The starting design is a 71-residue minibinder that rests two helices and their adjoining loops against a GNAT family acetyltransferase from Actinomadura. All structures and binding outcomes described here come from computation rather than measurement.

Target sequence: MLLRMATPADLGALLDIYDSTLRWLAERGSDQWQEPRLEPELMKAAILASIHHRQTWCAVDERGRPAGLVTIKPHTPPGLWRPEEEAEPHRYIYLSLVSRENAGTGLGADLVDWAATRAAKAGAHWIRGDAWTGNKPLQDYYLRQGWELVRIVHRPDQPSGVLLQRRAEPRETPRLVEVAGT

Starting design: MNFRERELLKQILQIYIEWYDDYDPDYEPLTDEEYLREFFYDLRKHGDFKDLTDEEFEELVEEAIEILKEI

Predicted complex (target, then binder):
């Protein structure tokens, strides 16, 4: 797949990936992104802001359709990590999604490894993220991929409170070919 | 603009500001009024504020710019 920076023209397709993931989670009885639920307008604004700030990349299929996305920022979410952790050189994955058609293909792992490689090239020591406290399979998936559990934040206003980090080290992602415009 | 629309506008601006402070060494900050206008036009293209006339939408964008200047 080709990997490129997302543009505003991609917003509809990226929202479709997010919305289909929401529906899939709800059908399986997960509470992830259901309670508390972000208003659809606010999620749209967040994804679009990340596009405008050049922080979201998408993997596209041979027809040019987005198959997955990753959003990377140089700061931890406000109030979630400690100031001494924020001061460590790092990059943070705010959102990593693949379309339902591409679930279980390894695309999600490739996007994360690409993000870690980009973080290492920028001088980061860590690639970080968080996982939904109620989604144990997702947590176990990241731990098996070598992510370290930093801690679990147990607050009603922090439903994605499983704090994870891994060394930001280059890894080859031969299935992702980055194209110009990055 | 009614109370609900103004509260949504403030929340959208808060999201925009939170992303604004993020550093990318290959990218200049979006502090320009022009970029904020593009952000709101893109939101409208994707379904937001469709019940507003073009004039009402421009007034909303101008108000958003003024709020951002105050922050």
């Amino acid at each position: 797949m080709l990997l490129r920076m997302a543009t505003p023209a991609d917003l509809g397709a990226l929202l479709d990936i997010y919305d289909s993931t929401l529906r899939w989670l709800a059908e399986r009885g997960s509470d992830q992104w259901q309670e508390p639920r972000l208003e659809p307008e606010l999620m749209k604004a967040a994804i679009l802001a990340s596009i405008h700030h050049r922080q979201t990349w998408c993997a596209v299929d041979e027809r040019g359709r987005p198959a997955g996305l990753v959003t990377i920022k140089p700061h931890t979410p406000p109030g979630l990590w400690r100031p001494e952790e924020e001061a460590e050189p790092h990059r943070y994955i705010y959102l990593s999604l693949v379309s339902r058609e591409n679930a279980g293909t390894g695309l999600g792992a490739d996007l994360v490894d690409w993000a870690a490689t980009r973080a290492a090239k920028a001088g980061a020591h860590w690639i970080r993220g968080d996982a939904w406290t109620g989604n144990k399979p997702l947590q176990d998936y990241y731990l098996r991929q070598g992510w370290e559990l930093v801690r679990i934040v147990h607050r009603p206003d922090q439903p994605s409170g499983v704090l994870l980090q891994r060394r930001a080290e280059p890894r080859e992602t031969p299935r992702l070919v980055e194209v110009a415009g990055t | 603009m009614n109370f609900r629309e103004r509260e949504l506008l403030k929340q959208i601006l808060q999201i925009y500001i939170e992303w604004y402070d993020d550093y990318d060494p290959d990218y200049e900050p979006l502090t320009d009024e022009e970029y904020l206008r593009e952000f709101f036009y893109d939101l409208r293209k994707h379904g937001d504020f469709k019940d507003l006339t073009d004039e009402e939408f421009e007034e909303l964008v101008e108000e958003a710019i003024e709020i951002l200047k105050e922050i």

On the binder's first helix, Ile15 lies against target Leu42, Ala45 and Ala46, while Trp19 reaches from target Ala49 to Lys73. On its second helix, Phe39 covers target Ala45, Leu48, Ala49 and His52, with binder Leu43 alongside. Binder loop residues Asp22 and Asp48 form salt bridges with target Lys73 and Lys44, respectively. This design is the current lead.

What does Y35E/L43F do to the starting design?

Result: Predicted affinity decreases sharply, and the lead is unchanged. On the second helix, binder Tyr35 only grazes target His52, whereas Leu43 fits against target Lys44, Ala45 and Leu48. The new design cannot be placed reliably on the target. Phenylalanine may crowd that fit, or the added charge may be unwelcome, but the two effects are not separated.

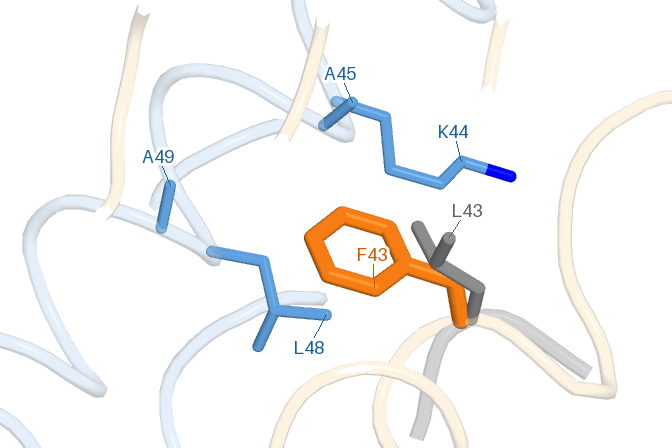
L43F is laid onto the earlier pose beside target Lys44, Ala45, Leu48 and Ala49, with the old side chain gray, the new one orange and target residues blue. Each close-up shows one of several predicted models, with close polar atoms joined by dashes; the text follows the consensus of the predictions, so the two can differ.

How does W19F, on the first helix, affect binding?

Result: This replacement is predicted to strengthen binding and gives the new lead. Binder Phe19 keeps tryptophan's contacts with target Ala49, Ser50, His53 and Lys73, exchanges Gln55 and Thr71 for Ala46 and Tyr94, and adds a backbone hydrogen bond with His53. The smaller ring seems to settle better against this alanine-rich surface. Nearby, binder Tyr23 gains target Pro74 and His75, while binder Asp22 stops packing against target Lys73.

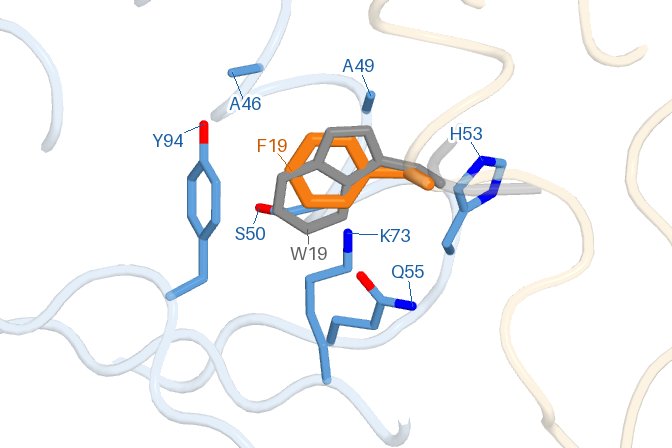
W19F is shown among target Ala46, Ala49, Ser50, His53, Lys73 and Tyr94.

What follows from Y23L/F39L/D48E?

Result: Predicted affinity decreases greatly, and none of these is kept. The replacements alter binder Tyr23 at target Pro74 and His75, binder Phe39 on the patch around target Leu48, and binder Asp48 at target Lys44. No dependable bound arrangement emerges. Losing the broad ring at position 39 is a plausible cause, though not an isolated one.

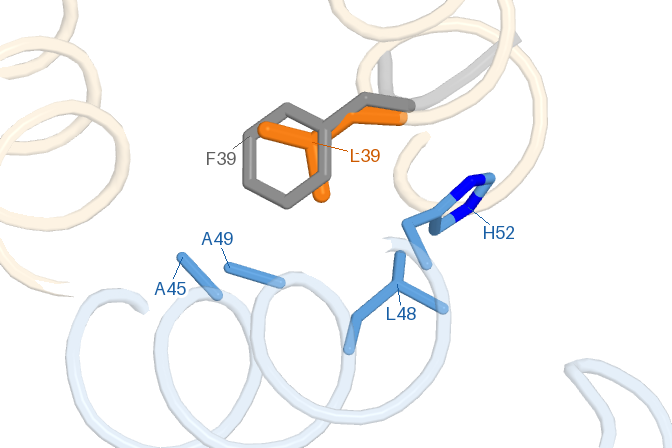
F39L is shown with target Ala45, Leu48, Ala49 and His52.

How do the loop replacements D22L/Y27D fare?

Result: They are predicted to weaken binding, so the lead stands. Binder Asp27 keeps tyrosine's contact with target Arg54 and adds a salt bridge. Binder position 22 stays marginal, brushing target Pro74 instead of His75, and binder Tyr23 loses both. A new salt bridge need not help overall, perhaps because exposed charges are already well served by water.

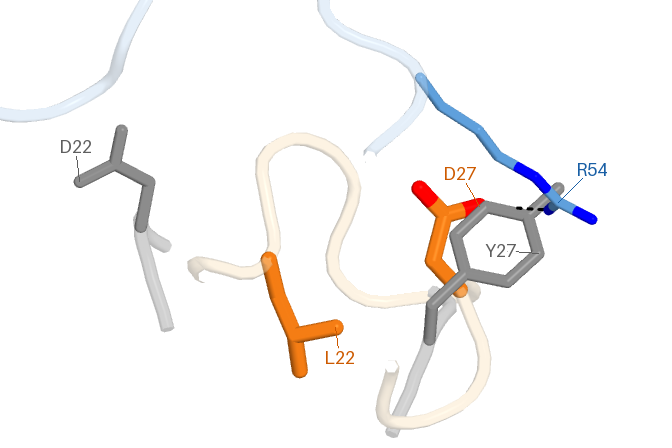
D22L/Y27D is shown with target Arg54, the old binder laid onto the new pose.

What happens with Y20E/D22E/L30N, in the same loop?

Result: Predicted affinity is about the same, and the current lead stays. Binder Glu20 rests against target His53, which Tyr20 only skims, but Asn30 gives up leucine's contact with that histidine. Binder Glu22 finds no lasting partner. The gain and loss may cancel, or both may matter little.

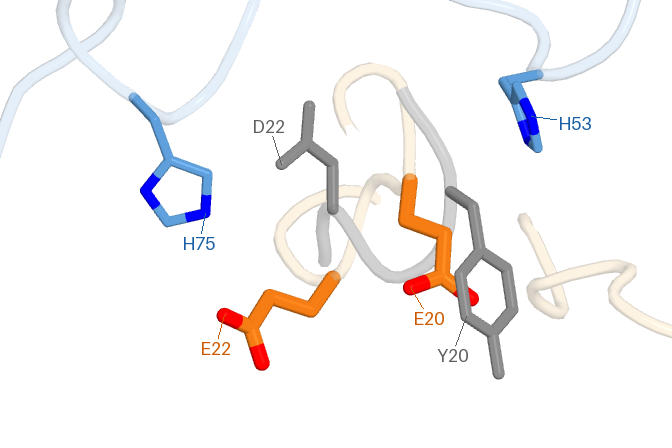
Y20E/D22E is shown near target His53 and His75, the old binder laid onto the new pose.

What is the effect of Q11R/F39E?

Result: The pair is predicted to weaken binding severely and is discarded. In the lead, binder Gln11 touches target Leu42, and binder Phe39 covers a largely nonpolar patch. The new design has no trustworthy placement. Burying glutamate against alanines and leucine is probably costly, although the arginine may contribute.

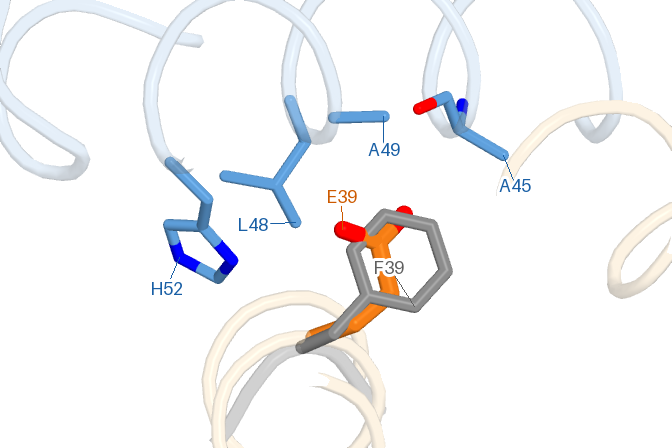
F39E appears beside target Ala45, Leu48, Ala49 and His52.

How does the design respond to I15W, on the first helix?

Result: Predicted affinity decreases, and Ile15 stays. Binder Trp15 keeps target Ala46 and reaches Tyr94 but leaves Leu42, while binder Tyr20 gains target His53. The bulky ring apparently fits here less well than a compact aliphatic side chain.

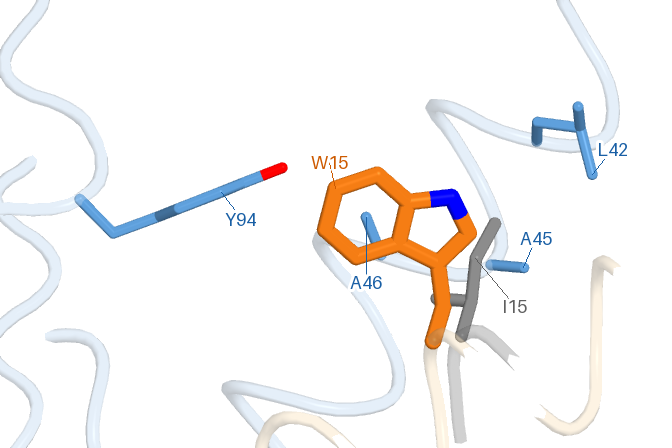
I15W is shown with target Leu42, Ala45, Ala46 and Tyr94.

What about I15T/D24T?

Result: This design is predicted to weaken binding and is set aside. Binder Thr15 touches target Ala45 and Ala46 but loses Leu42, and binder Tyr20 again gains target His53. Binder loop position 24 has no persistent contact before or after. That makes the smaller, more polar threonine at position 15 the likelier cause, without proving it.

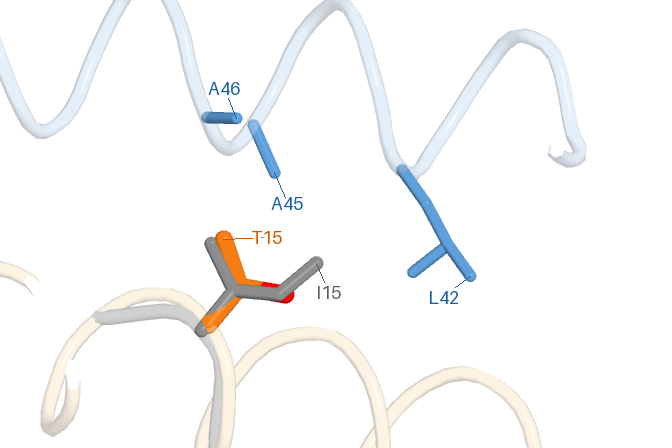
I15T is shown with target Leu42, Ala45 and Ala46.

What does F39K do on its own?

Result: Predicted affinity decreases steeply, so Phe39 remains. With lysine replacing the ring that covers target Ala45, Leu48, Ala49 and His52, the binder finds no convincing seat. This single replacement isolates position 39. Together with the leucine and glutamate designs, it suggests that the patch prefers a broad, uncharged aromatic surface.

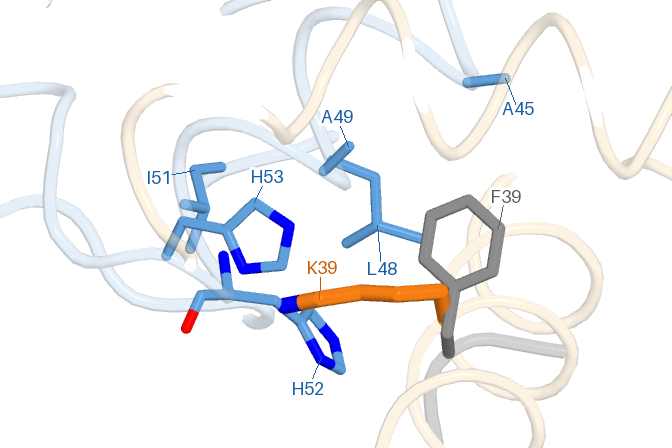
F39K is laid onto the earlier pose near target Ala45, Leu48, Ala49 and His52.

How does F19Y/D42Q compare with the current lead?

Result: Predicted affinity is essentially unchanged, and neither replacement is adopted. Binder Tyr19 still covers target Ala46, Ala49, Ser50 and His53 but loses Lys73 and Tyr94, and its backbone hydrogen bond moves to Gln55. On the second helix, binder Gln42 keeps target Pro8 and Leu48 but lacks aspartate's hydrogen bond to His52. Loop changes may compensate: binder Tyr23 lets go, while Tyr20 gains target His53 and binder Asp22 gains target Gln55 and Lys73.

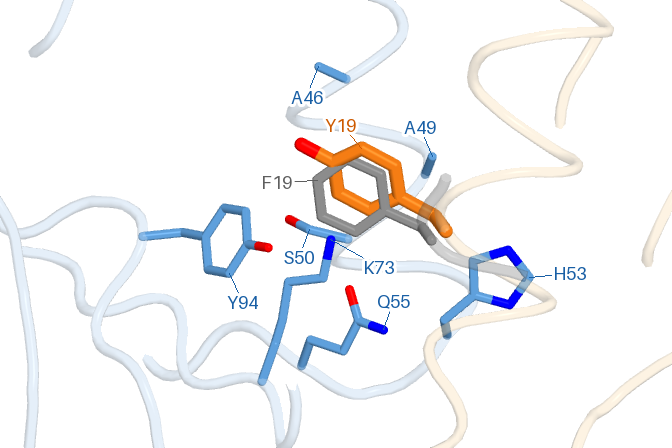
F19Y is shown among target Ala46, Ala49, Ser50, His53 and Gln55.

What comes of Y35H/D48L/L68H?

Result: Predicted affinity increases, and all three replacements enter the lead. Where Tyr35 scarcely reaches the target, binder His35 lies against target His52 and His53 and hydrogen-bonds to the His52 backbone. Binder Leu48 trades a salt bridge for packing against target Glu41 and Lys44, whose side chains offer nonpolar stems beneath their charges. Binder position 68, on the third helix, makes no stable contact either way. Binder Tyr23 loses its contacts, and Leu43 loses target Lys44. The new packing may explain the gain, but no single replacement can be credited.

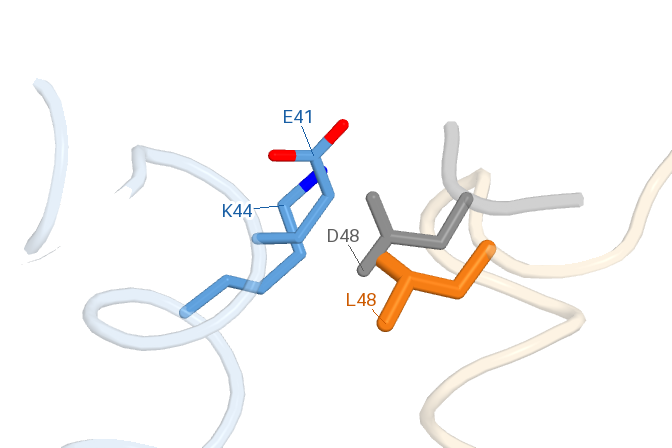
D48L is shown with target Glu41 and Lys44.

What does I15N do to this lead?

Result: It is predicted to weaken binding drastically and is not kept. Binder Ile15 packs against target Leu42 and Ala46, whereas the asparagine design yields no reliable complex. A polar amide probably pays to shed water here and receives little in return.

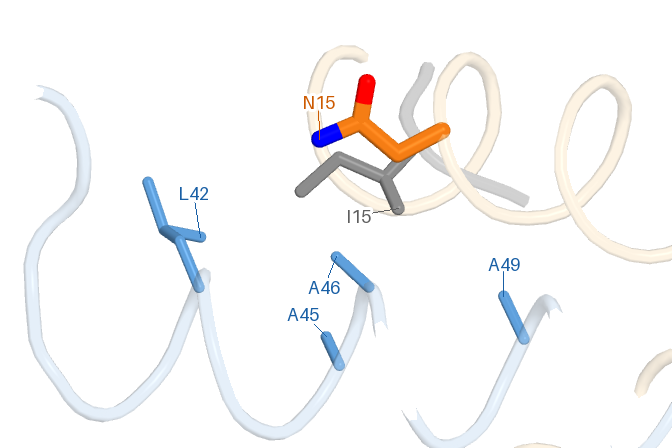
I15N is laid onto the earlier pose beside target Leu42, Ala45, Ala46 and Ala49.

How does D22W/L48N, in the binder's loops, turn out?

Result: Predicted affinity decreases, leaving the lead in place. Binder Trp22 reaches target Gln55 and Pro74, where aspartate has no steady partner. Binder Asn48 hydrogen-bonds to target Glu41 and Lys44 instead of packing against them, and binder Leu43 regains that lysine. Exposed hydrogen bonds may be worth less than leucine's packing, though the tryptophan could also be responsible.

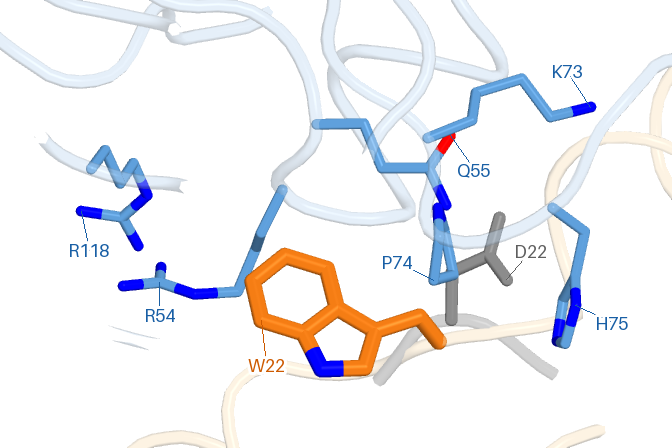
D22W is shown near target Arg54, Gln55, Lys73, Pro74 and His75.

What is the outcome of Y16N/E18F, on the first helix?

Result: The pair is predicted to strengthen binding and is carried forward. Binder Asn16 replaces tyrosine's packing on target His53 with a hydrogen bond. Binder Glu18 hardly meets target Lys73, but Phe18 lies against target Lys73 and Tyr94 and makes a backbone hydrogen bond with the lysine. Binder Asp21 gains a salt bridge to that lysine too, and the hydrogen bond from binder His35 shifts to target His53. Covering the lysine's stem while pairing its charge plausibly helps, though neither replacement is tested alone.

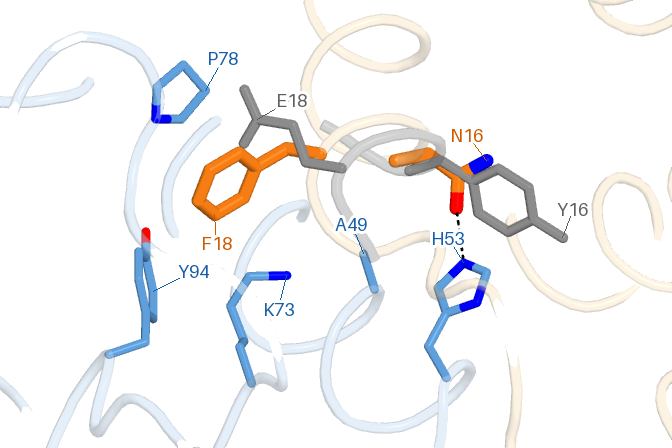
Y16N/E18F is shown with target Ala49, His53, Lys73, Pro78 and Tyr94.

What changes with Q11K?

Result: Predicted affinity decreases, and Gln11 is retained. Both side chains reach from the first helix to target Leu42, and the new design adds a hydrogen bond from binder Asp22 to target His75. The contacts do not explain the decrease.

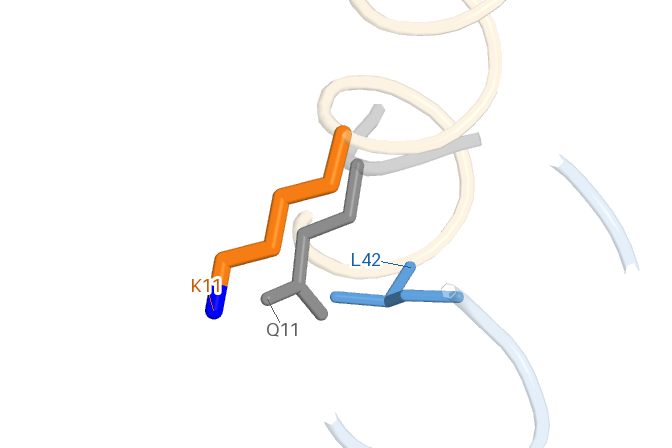
Q11K is shown beside target Leu42.

How does I15V/N16Y/Y20E fare?

Result: Predicted affinity holds about level, and the lead stays. Binder Val15 keeps target Ala46 and swaps Leu42 for Ala45. Binder Tyr16 returns to packing on target His53, binder Glu20 preserves tyrosine's contact there, and binder His35 bonds to the target His52 backbone again. Valine makes the same contacts as threonine, so nonpolar character may matter more at position 15 than reaching target Leu42, although the accompanying replacements cloud the comparison.

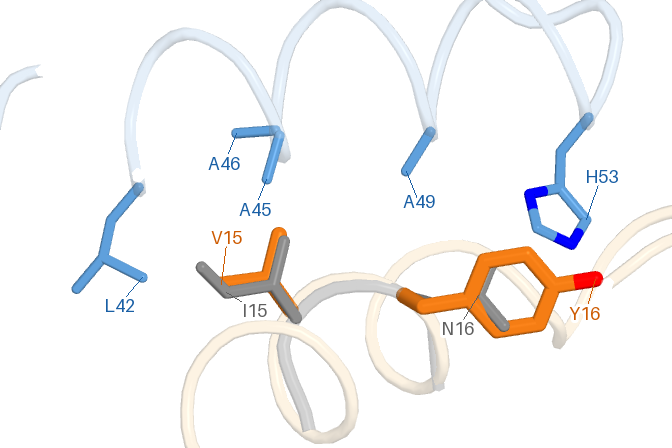
I15V/N16Y is shown with target Leu42, Ala45, Ala46, Ala49 and His53.

The best design overall carries Y16N/E18F/W19F/Y35H/D48L/L68H. Its predicted affinity is far higher than that of the starting design, and its interface is modelled with confidence.

Final design: MNFRERELLKQILQINIFFYDDYDPDYEPLTDEEHLREFFYDLRKHGLFKDLTDEEFEELVEEAIEIHKEI

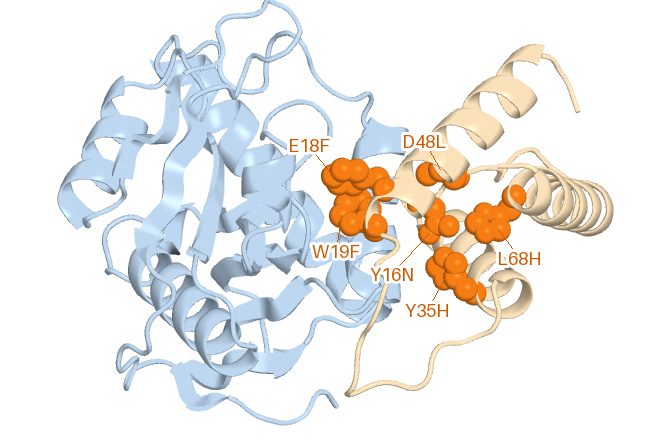
The final complex is shown with the target pale blue, the binder pale orange and side chains that differ from the start as orange spheres.

Against this target, the predictions favor nonpolar coverage of the helix running through target Leu42, Ala45, Ala46, Leu48 and Ala49. The binder supplies it with phenylalanine at 39, a compact aliphatic residue at 15, a single aromatic ring in preference to tryptophan at 19, and leucine at 43. At the edges, on evidence from combined replacements, they favor binder Phe18 against target Lys73 and Tyr94, binder Leu48 against target Glu41 and Lys44, and a hydrogen-bonding binder His35 beside target His52 and His53. Binder positions 16 and 20 appear to accept either tyrosine or a smaller polar side chain. The predictions argue against charge at binder position 39, polar or very bulky residues at 15, and lysine at 11, and they give no reason to trade nonpolar packing for extra salt bridges or hydrogen bonds in the loops.